The feature that stands out on this site is an acidic side chain, an aspartate on a helix near the start of the target chain, with several binder residues crowded around it. The target is a DUF1823 domain-containing protein from Cyanobacteriota, and the binder is a nanobody. Every verdict on binding here is read off predicted structures; nobody has measured any of it.

Target sequence: MTDLPPLNADTIWAILNDTIDDTIANRLVCHYLGYDDKTVDPQWLEAYPDPPNFIESRPAVVKLTRSIPPENKQLLKEQLGFGGYKVDELVPRKTRRATMANWLLSYMQQNQIPL

Starting nanobody sequence: QVQLVESGGGLVQAGGSLRLSCAASGNISNVIRMGWYRQTPGSQRELVATIYGWNGNYAGNTNYVDSVKGRFTISGDNAKNTVYLQMSSLKPEDTAVYYCNLRSFLSGSYEYYDYWGQGTQVTVSS

The two are predicted to dock like this:
Amino acid sequence: MTDLPPLNADTIWAILNDTIDDTIANRLVCHYLGYDDKTVDPQWLEAYPDPPNFIESRPAVVKLTRSIPPENKQLLKEQLGFGGYKVDELVPRKTRRATMANWLLSYMQQNQIPL
Amino acid sequence: QVQLVESGGGLVQAGGSLRLSCAASGNISNVIRMGWYRQTPGSQRELVATIYGWNGNYAGNTNYVDSVKGRFTISGDNAKNTVYLQMSSLKPEDTAVYYCNLRSFLSGSYEYYDYWGQGTQVTVSS
Repeated sequence: MTDLPPLNADTIWAILNDTIDDTIANRLVCHYLGYDDKTVDPQWLEAYPDPPNFIESRPAVVKLTRSIPPENKQLLKEQLGFGGYKVDELVPRKTRRATMANWLLSYMQQNQIPL
Repeated sequence: QVQLVESGGGLVQAGGSLRLSCAASGNISNVIRMGWYRQTPGSQRELVATIYGWNGNYAGNTNYVDSVKGRFTISGDNAKNTVYLQMSSLKPEDTAVYYCNLRSFLSGSYEYYDYWGQGTQVTVSS
């Protein structure tokens, strides 16, 4: 919990560019969902009493995607200019990491955390 | 440890072009971004351009200060561990020492660390 990178544009790009590994990317999302300090919403706790693994669980990442407000679905493109991965990179691990990065951007916007 | 060596600076007339190079060596596996900054005497270093994932990964990963947009281009060559700043339509106001920057994670930490080159002088005469 004390060894998490700061929430800013550098970290989001590090997730996209695979400089941050799956474990840390997952811990970031779970941290800001509220699992570390037990402030996580009851709707999340009903489905996932323990912090989910968004890399390995398609249902978990689907729930994460649905939790992003509609106006925030494309923040990676809108705020960072990220045009998406190349076709030969489109594997579940990469797309799930992109979802996690976009969720973190949405969290930053909703909580007025600067890039 | 990372070391950065800039080259390509010099004297050029207004309207001219220069290409700066920054060769990186050492442990570069944790690079988050690279960039170019510039500084005139008595002022703080000013960001000029940045590129995320210096290995040339994705479209949209570059940023520029407004005063150089359309005139300067940052790019990387991962085979040579080198980042470039192509400067065109140079103005006397672009005269400065240009520094290469590399931001990475510190080993064993998720804190960012900035490495800097020694700088290369660019002088644009009117």

Both chains are numbered sequentially from their first residue. The aspartate is the target's D10. In the starting model, binder residues I32 and R33 (CDR1), Y52 (CDR2), and R103 and Y112 (CDR3) all reach it, and R33 and R103 each form a salt bridge with it. Beside it lie the target's W13 and a greasier patch that includes P5, A14, I20 and I24, covered mostly by the binder's F105 and Y110. Each step below changes the working design, which is replaced only when a variant beats it.

## Step 1: R33S

The change is R33S, in CDR1, and the modelled interface deteriorates sharply. The working design stays as the starting nanobody. There, R33 packs against the target's D10 and forms a salt bridge with it. With S33, the model no longer settles on a trustworthy placement, so no new contacts can be read. A likely reason is charge: serine is small and neutral, and cannot pair with an acid as arginine does.

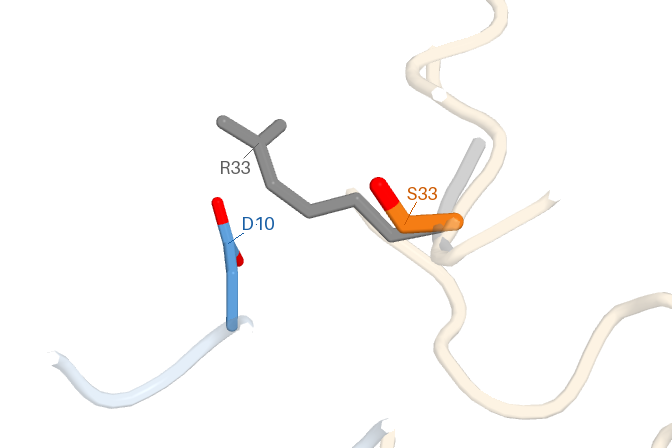
R33S in close-up, with the old side chain in gray, the new one in orange and the target's D10 in blue. Throughout, dashed lines are the polar contacts of just the one model drawn; the text follows the consensus of the predictions, so the two can differ.

## Step 2: R33Y and F105K

Two changes go in together, R33Y in CDR1 and F105K in CDR3. The modelled interface again deteriorates by a wide margin, and neither is kept. R33 has its salt bridge to the target's D10, while F105 packs against the target's A14, T19 and I20. Neither replacement is placed reliably. Tyrosine carries no positive charge for D10, and lysine puts a charge where a greasy ring sat, so both could plausibly hurt. This pair cannot say how much each contributes.

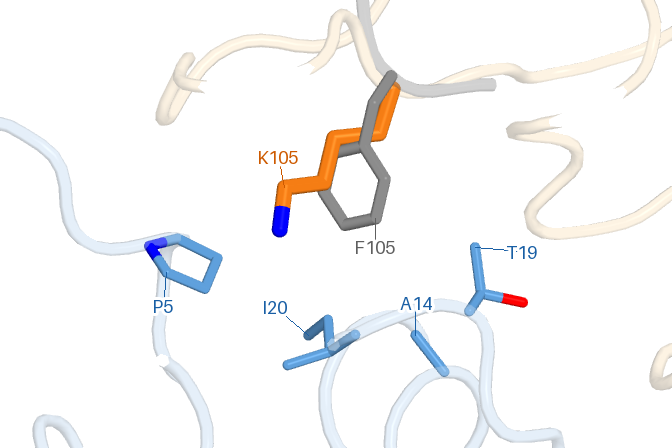
F105K laid onto the earlier design's pose, with the target's P5, A14, T19 and I20.

## Step 3: V31L and F105G

V31L in CDR1 is paired with F105G in CDR3, and the modelled interface deteriorates, though less drastically than in the first two steps. The working design is unchanged. V31 only grazes the target's T19, and L31 does little more, brushing N17 and T19. At 105 the loss is plainer: F105 covers the target's A14, T19 and I20, whereas G105 has no lasting contact. Elsewhere, the binder's Y58 stops packing on the target's N17, and Y112 loses its hydrogen bond to the backbone of T11. Glycine has no side chain to fill the space, which probably matters, but the two changes are not separated.

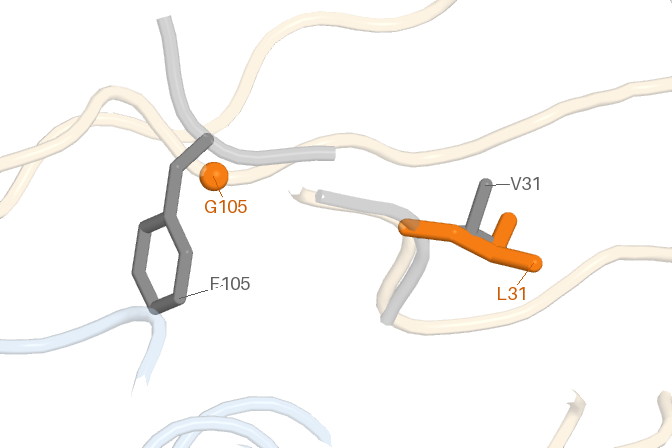
F105G and V31L, with the old binder laid onto the new pose and no target residue close enough to be drawn.

## Step 4: Y52E and Y112K

Here Y52E in CDR2 joins Y112K in CDR3. The modelled interface deteriorates severely, and both are dropped. Y52 hydrogen-bonds to the target's D10 and packs on D10 and W13. Y112 packs on the target's P6 and D10 and hydrogen-bonds to T11, both side chain and backbone. Neither new side chain finds a dependable position. Glutamate next to D10 sets one negative charge against another, a probable source of trouble, though the share due to Y112K stays unknown.

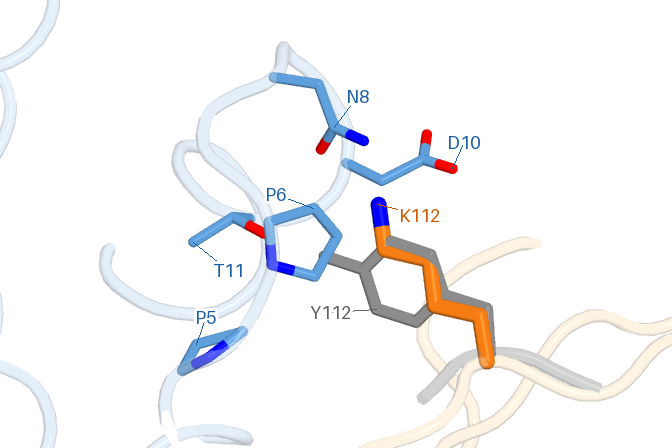
Y112K laid onto the earlier design's pose, with the target's P5, P6, N8, D10 and T11.

## Step 5: R33Y, N57L and Y110A

Three changes are made at once: R33Y in CDR1, N57L in CDR2 and Y110A in CDR3. The result is a modelled interface that deteriorates greatly, so the starting nanobody remains the working design. R33 holds the target's D10 through charge, N57 merely skims K86, and Y110 packs on P5 and I24. No replacement is placed with confidence. Losing the arginine's charge and shrinking tyrosine to alanine are both reasonable suspects, but the trio does not tell them apart.

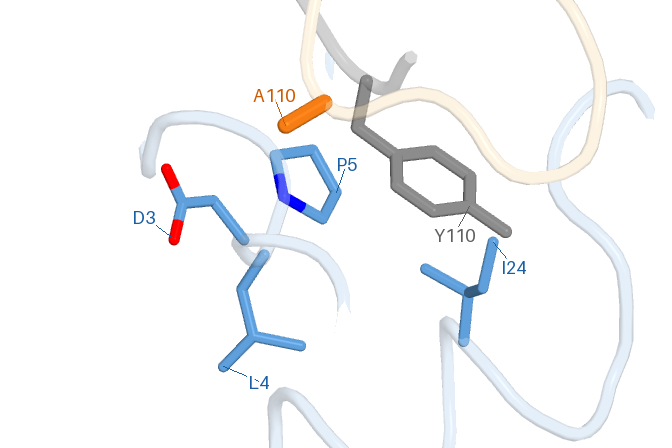
Y110A in close-up, with the target's D3, L4, P5 and I24.

## Step 6: Y58N and L106N

Y58N in CDR2 and L106N in CDR3 come together, and the modelled interface improves greatly. Both are carried forward. This is hard to read from the changed residues. Y58 packs on the target's N17, F82, Y85 and E89 and hydrogen-bonds to E89, while N58 only skims K86. Position 106 has no lasting contact before or after. Other binder residues shift: I32 now packs on the target's T19, F105 on I24 and Y110 on L4, while F105 gives up A14 and T19. The contacts do not explain so large a gain, and nothing here divides the credit between the two asparagines.

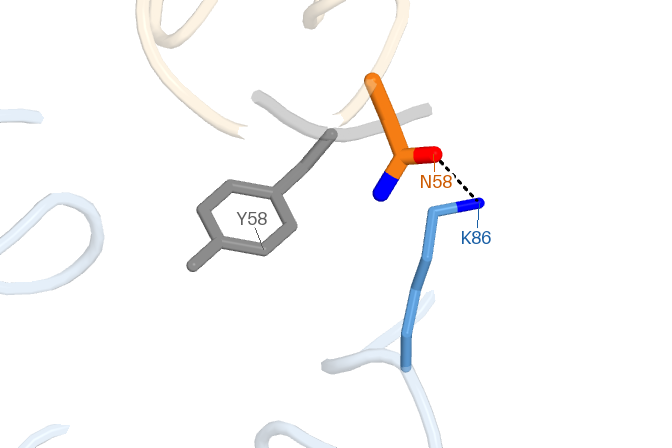
Y58N, with the old binder laid onto the new pose and the target's K86.

## Step 7: Y52V and R103H

The new working design takes Y52V in CDR2 and R103H in CDR3, and the modelled interface deteriorates sharply. Neither change is kept. Y52 hydrogen-bonds to the target's D10 and packs on W13; R103 forms a salt bridge with D10. Neither V52 nor H103 can be placed reliably. Valine has no hydroxyl and no ring, so it can replace neither part of what tyrosine does, which may account for some of the loss. The role of R103H is not isolated.

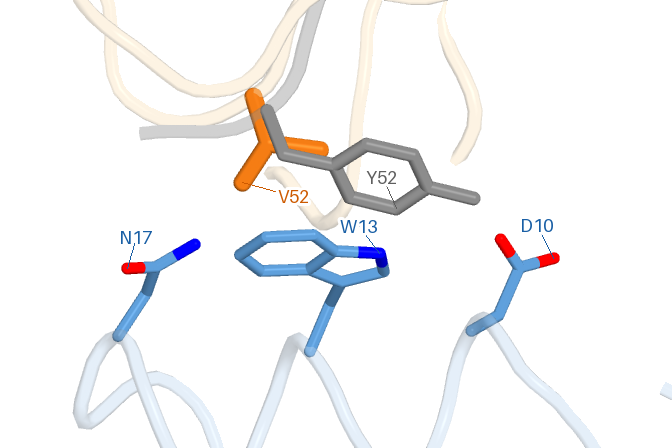
Y52V laid onto the earlier design's pose, with the target's D10, W13 and N17.

## Step 8: R33Y

R33Y now stands alone, and the modelled interface still deteriorates by a wide margin. The working design keeps its arginine. R33 packs on the target's D10 and pairs with its charge, and Y33 leaves the model without a dependable pose. This isolates the position: R33Y is damaging without any partner. Since neutral serine also failed here, the missing positive charge is the simplest explanation.

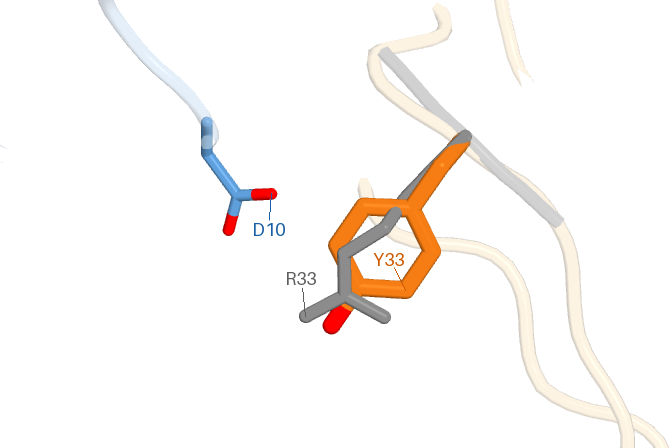
R33Y laid onto the earlier design's pose, with the target's D10.

## Step 9: Y52L

With the single change Y52L in CDR2, the modelled interface deteriorates badly, and Y52 is retained. Unusually for such a large loss, the contacts can still be read. L52 goes on packing against the target's W13, but the hydrogen bond to D10 is gone. The binder's R33 also stops packing on D10, while N30 gains contact with T19. Grease alone seems not to be enough at this position, probably because leucine has no polar group to offer the aspartate.

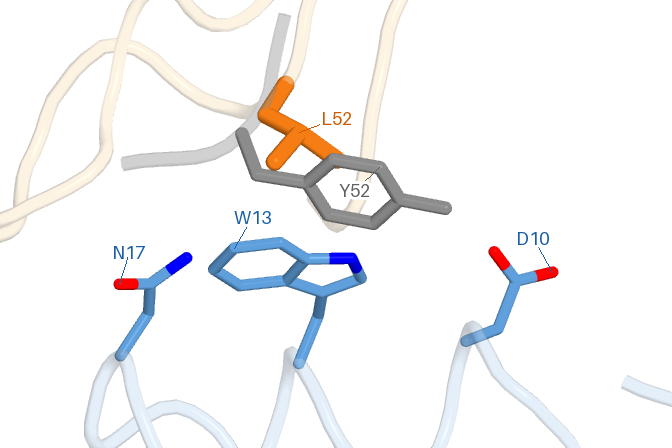
Y52L in close-up, with the target's D10, W13 and N17.

## Step 10: Y52T

Y52T tests the same CDR2 position with a small polar residue, and the modelled interface deteriorates just as heavily. Y52 stays. T52 does have a hydroxyl, but it hydrogen-bonds to the target's N17 instead of D10, and the packing on W13 disappears. Threonine is probably too small to do tyrosine's double job. Beside the leucine result, this suggests that the ring and the hydroxyl are both needed.

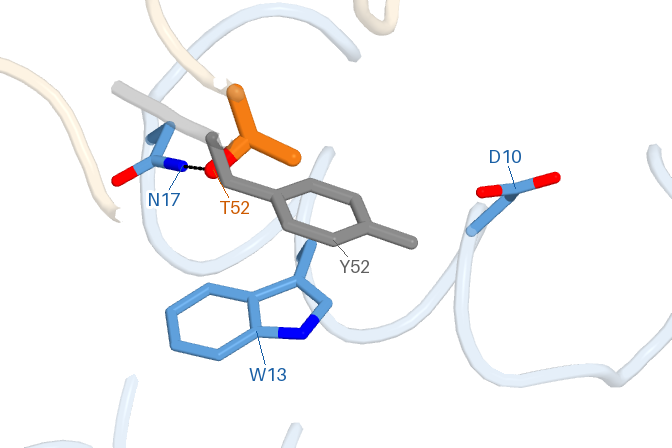
Y52T in close-up, with the target's D10, W13 and N17.

## Step 11: I32V

I32V trims one carbon from a CDR1 side chain. The modelled interface improves, and V32 joins the working design alongside N58 and N106. I32 packs on the target's D10, A14 and T19, whereas V32 keeps only D10. Contacts are lost, not gained, so they do not explain the improvement. At most, the slightly smaller side chain may fit more comfortably.

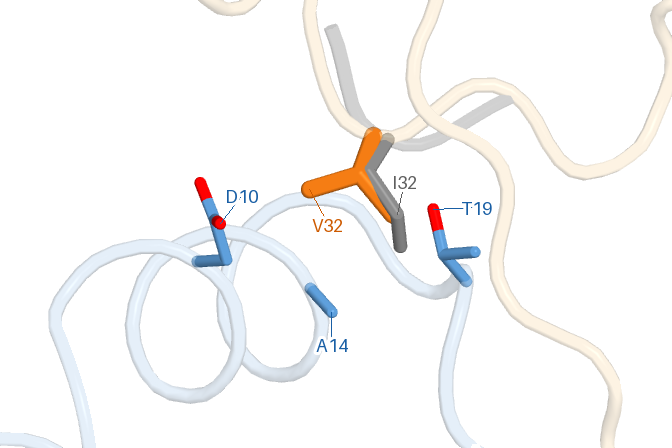
I32V in close-up, with the target's D10, A14 and T19.

## Step 12: F105M

F105M swaps a CDR3 ring for a flexible chain, and the modelled interface deteriorates. F105 remains. It packs on the target's P5, I20 and I24, while M105 keeps only I20. The binder's Y112 also loses its packing on T11. Methionine is greasy too, so the likely shortfall is the flat, rigid ring.

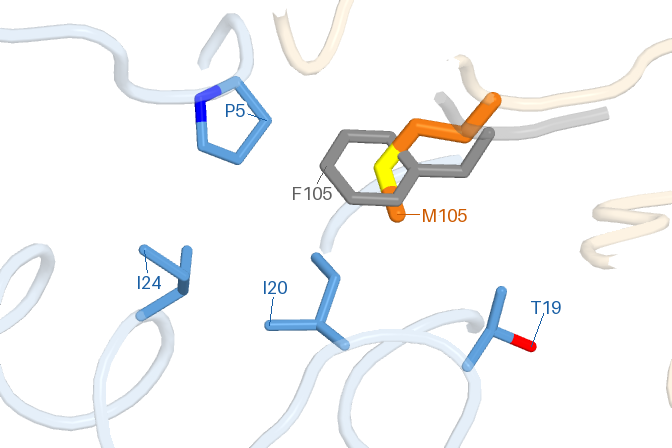
F105M in close-up, with the target's P5, T19, I20 and I24.

## Step 13: N30Y and F105W

N30Y in CDR1 and F105W in CDR3 leave the modelled interface about where it was, so the working design does not change. N30 just grazes the target's T19, and Y30 packs on it properly. W105 keeps P5 and I20, gains T19 and gives up I24, while the binder's Y110 loses P5. Gains and losses roughly offset each other. Another aromatic residue at 105 is at least compatible with a level result.

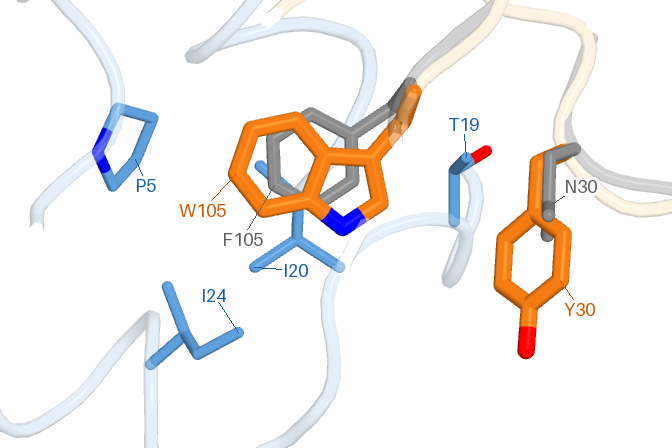
F105W and N30Y in close-up, with the target's P5, T19, I20 and I24.

## Step 14: Y110E

Y110E places an acid in CDR3, and the modelled interface deteriorates. Y110 is kept. It packs on the target's D3, L4, P5 and I24. E110 holds on to I24 and gains a salt bridge with the target's R27, and the binder's Y112 picks up P5. The new charge pair apparently does not repay the lost packing, perhaps because a charged side chain suits this greasy patch poorly.

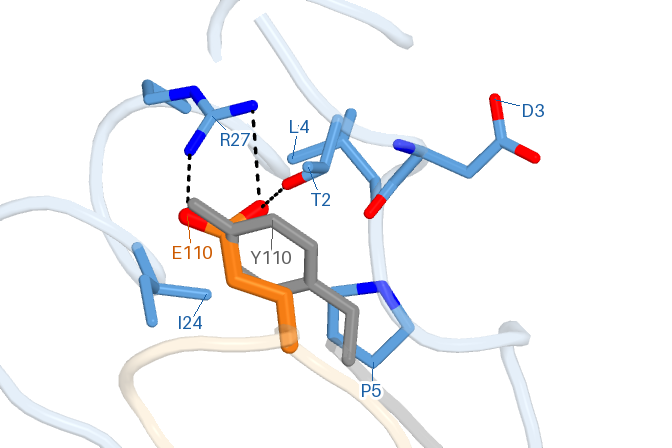
Y110E in close-up, with the target's T2, D3, L4, P5, I24 and R27.

## Step 15: R103V, F105Y and Y112F

Three CDR3 changes arrive together: R103V, F105Y and Y112F. The modelled interface improves, and all three are carried forward. V103 only brushes the target's D10, where R103 had a salt bridge. Y105 packs on T19 and I20, giving up P5 and I24. F112 still packs on P6, D10 and T11 but loses both hydrogen bonds to T11. Elsewhere, the binder's N30 packs on T19, and N61 hydrogen-bonds to the backbone of G81. The contacts give no clear reason for the gain, and the three changes cannot be ranked.

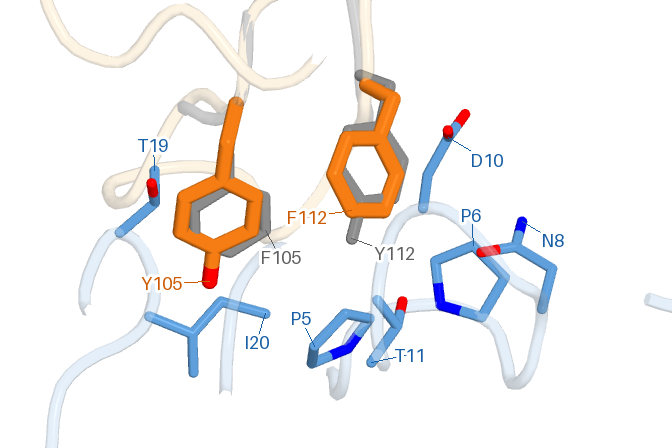
Y112F and F105Y in close-up, with the target's P5, P6, N8, D10, T11, T19 and I20.

## The final design

The design from step 15 is the overall best, with a modelled interface far better than the starting one. It carries I32V, Y58N, R103V, F105Y, L106N and Y112F.

Final nanobody sequence: QVQLVESGGGLVQAGGSLRLSCAASGNISNVVRMGWYRQTPGSQRELVATIYGWNGNNAGNTNYVDSVKGRFTISGDNAKNTVYLQMSSLKPEDTAVYYCNLVSYNSGSYEFYDYWGQGTQVTVSS

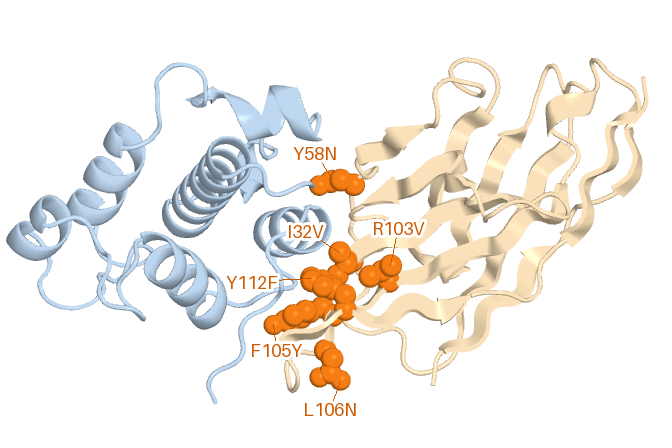
The whole final complex, with the target in pale blue, the binder in pale orange and the side chains that differ from the start as orange spheres.

## What this target wants from a binder

The predictions favor building around the target's D10. Position 33 should stay arginine: serine and tyrosine both fail there, and tyrosine fails even alone. Position 52 should stay tyrosine, which reaches D10 and W13 together; leucine and threonine each fail alone, and glutamate and valine fail in company.

Over the greasier patch, position 105 favors an aromatic ring. Methionine is worse alone, lysine and glycine sit in losing combinations, tryptophan in a level one and tyrosine in a winning one. Position 110 favors tyrosine over glutamate, with alanine doubtful because it was only tried in company. Position 112 seems to accept phenylalanine, so its hydrogen bonds to T11 may be dispensable; lysine there appears only in a losing pair.

Valine suits position 32. Asparagine at 58, which hydrogen-bonds to the target's K86 in the final model, comes from a strongly winning pair, but its own share is unknown. The arginine at 103 looks replaceable by valine, at least alongside the other step 15 changes.

What to avoid is removing the positive charge at 33, splitting the ring from the hydroxyl at 52, or putting an acid at 110. Counting contacts is also a poor guide here, since several improvements come with fewer of them.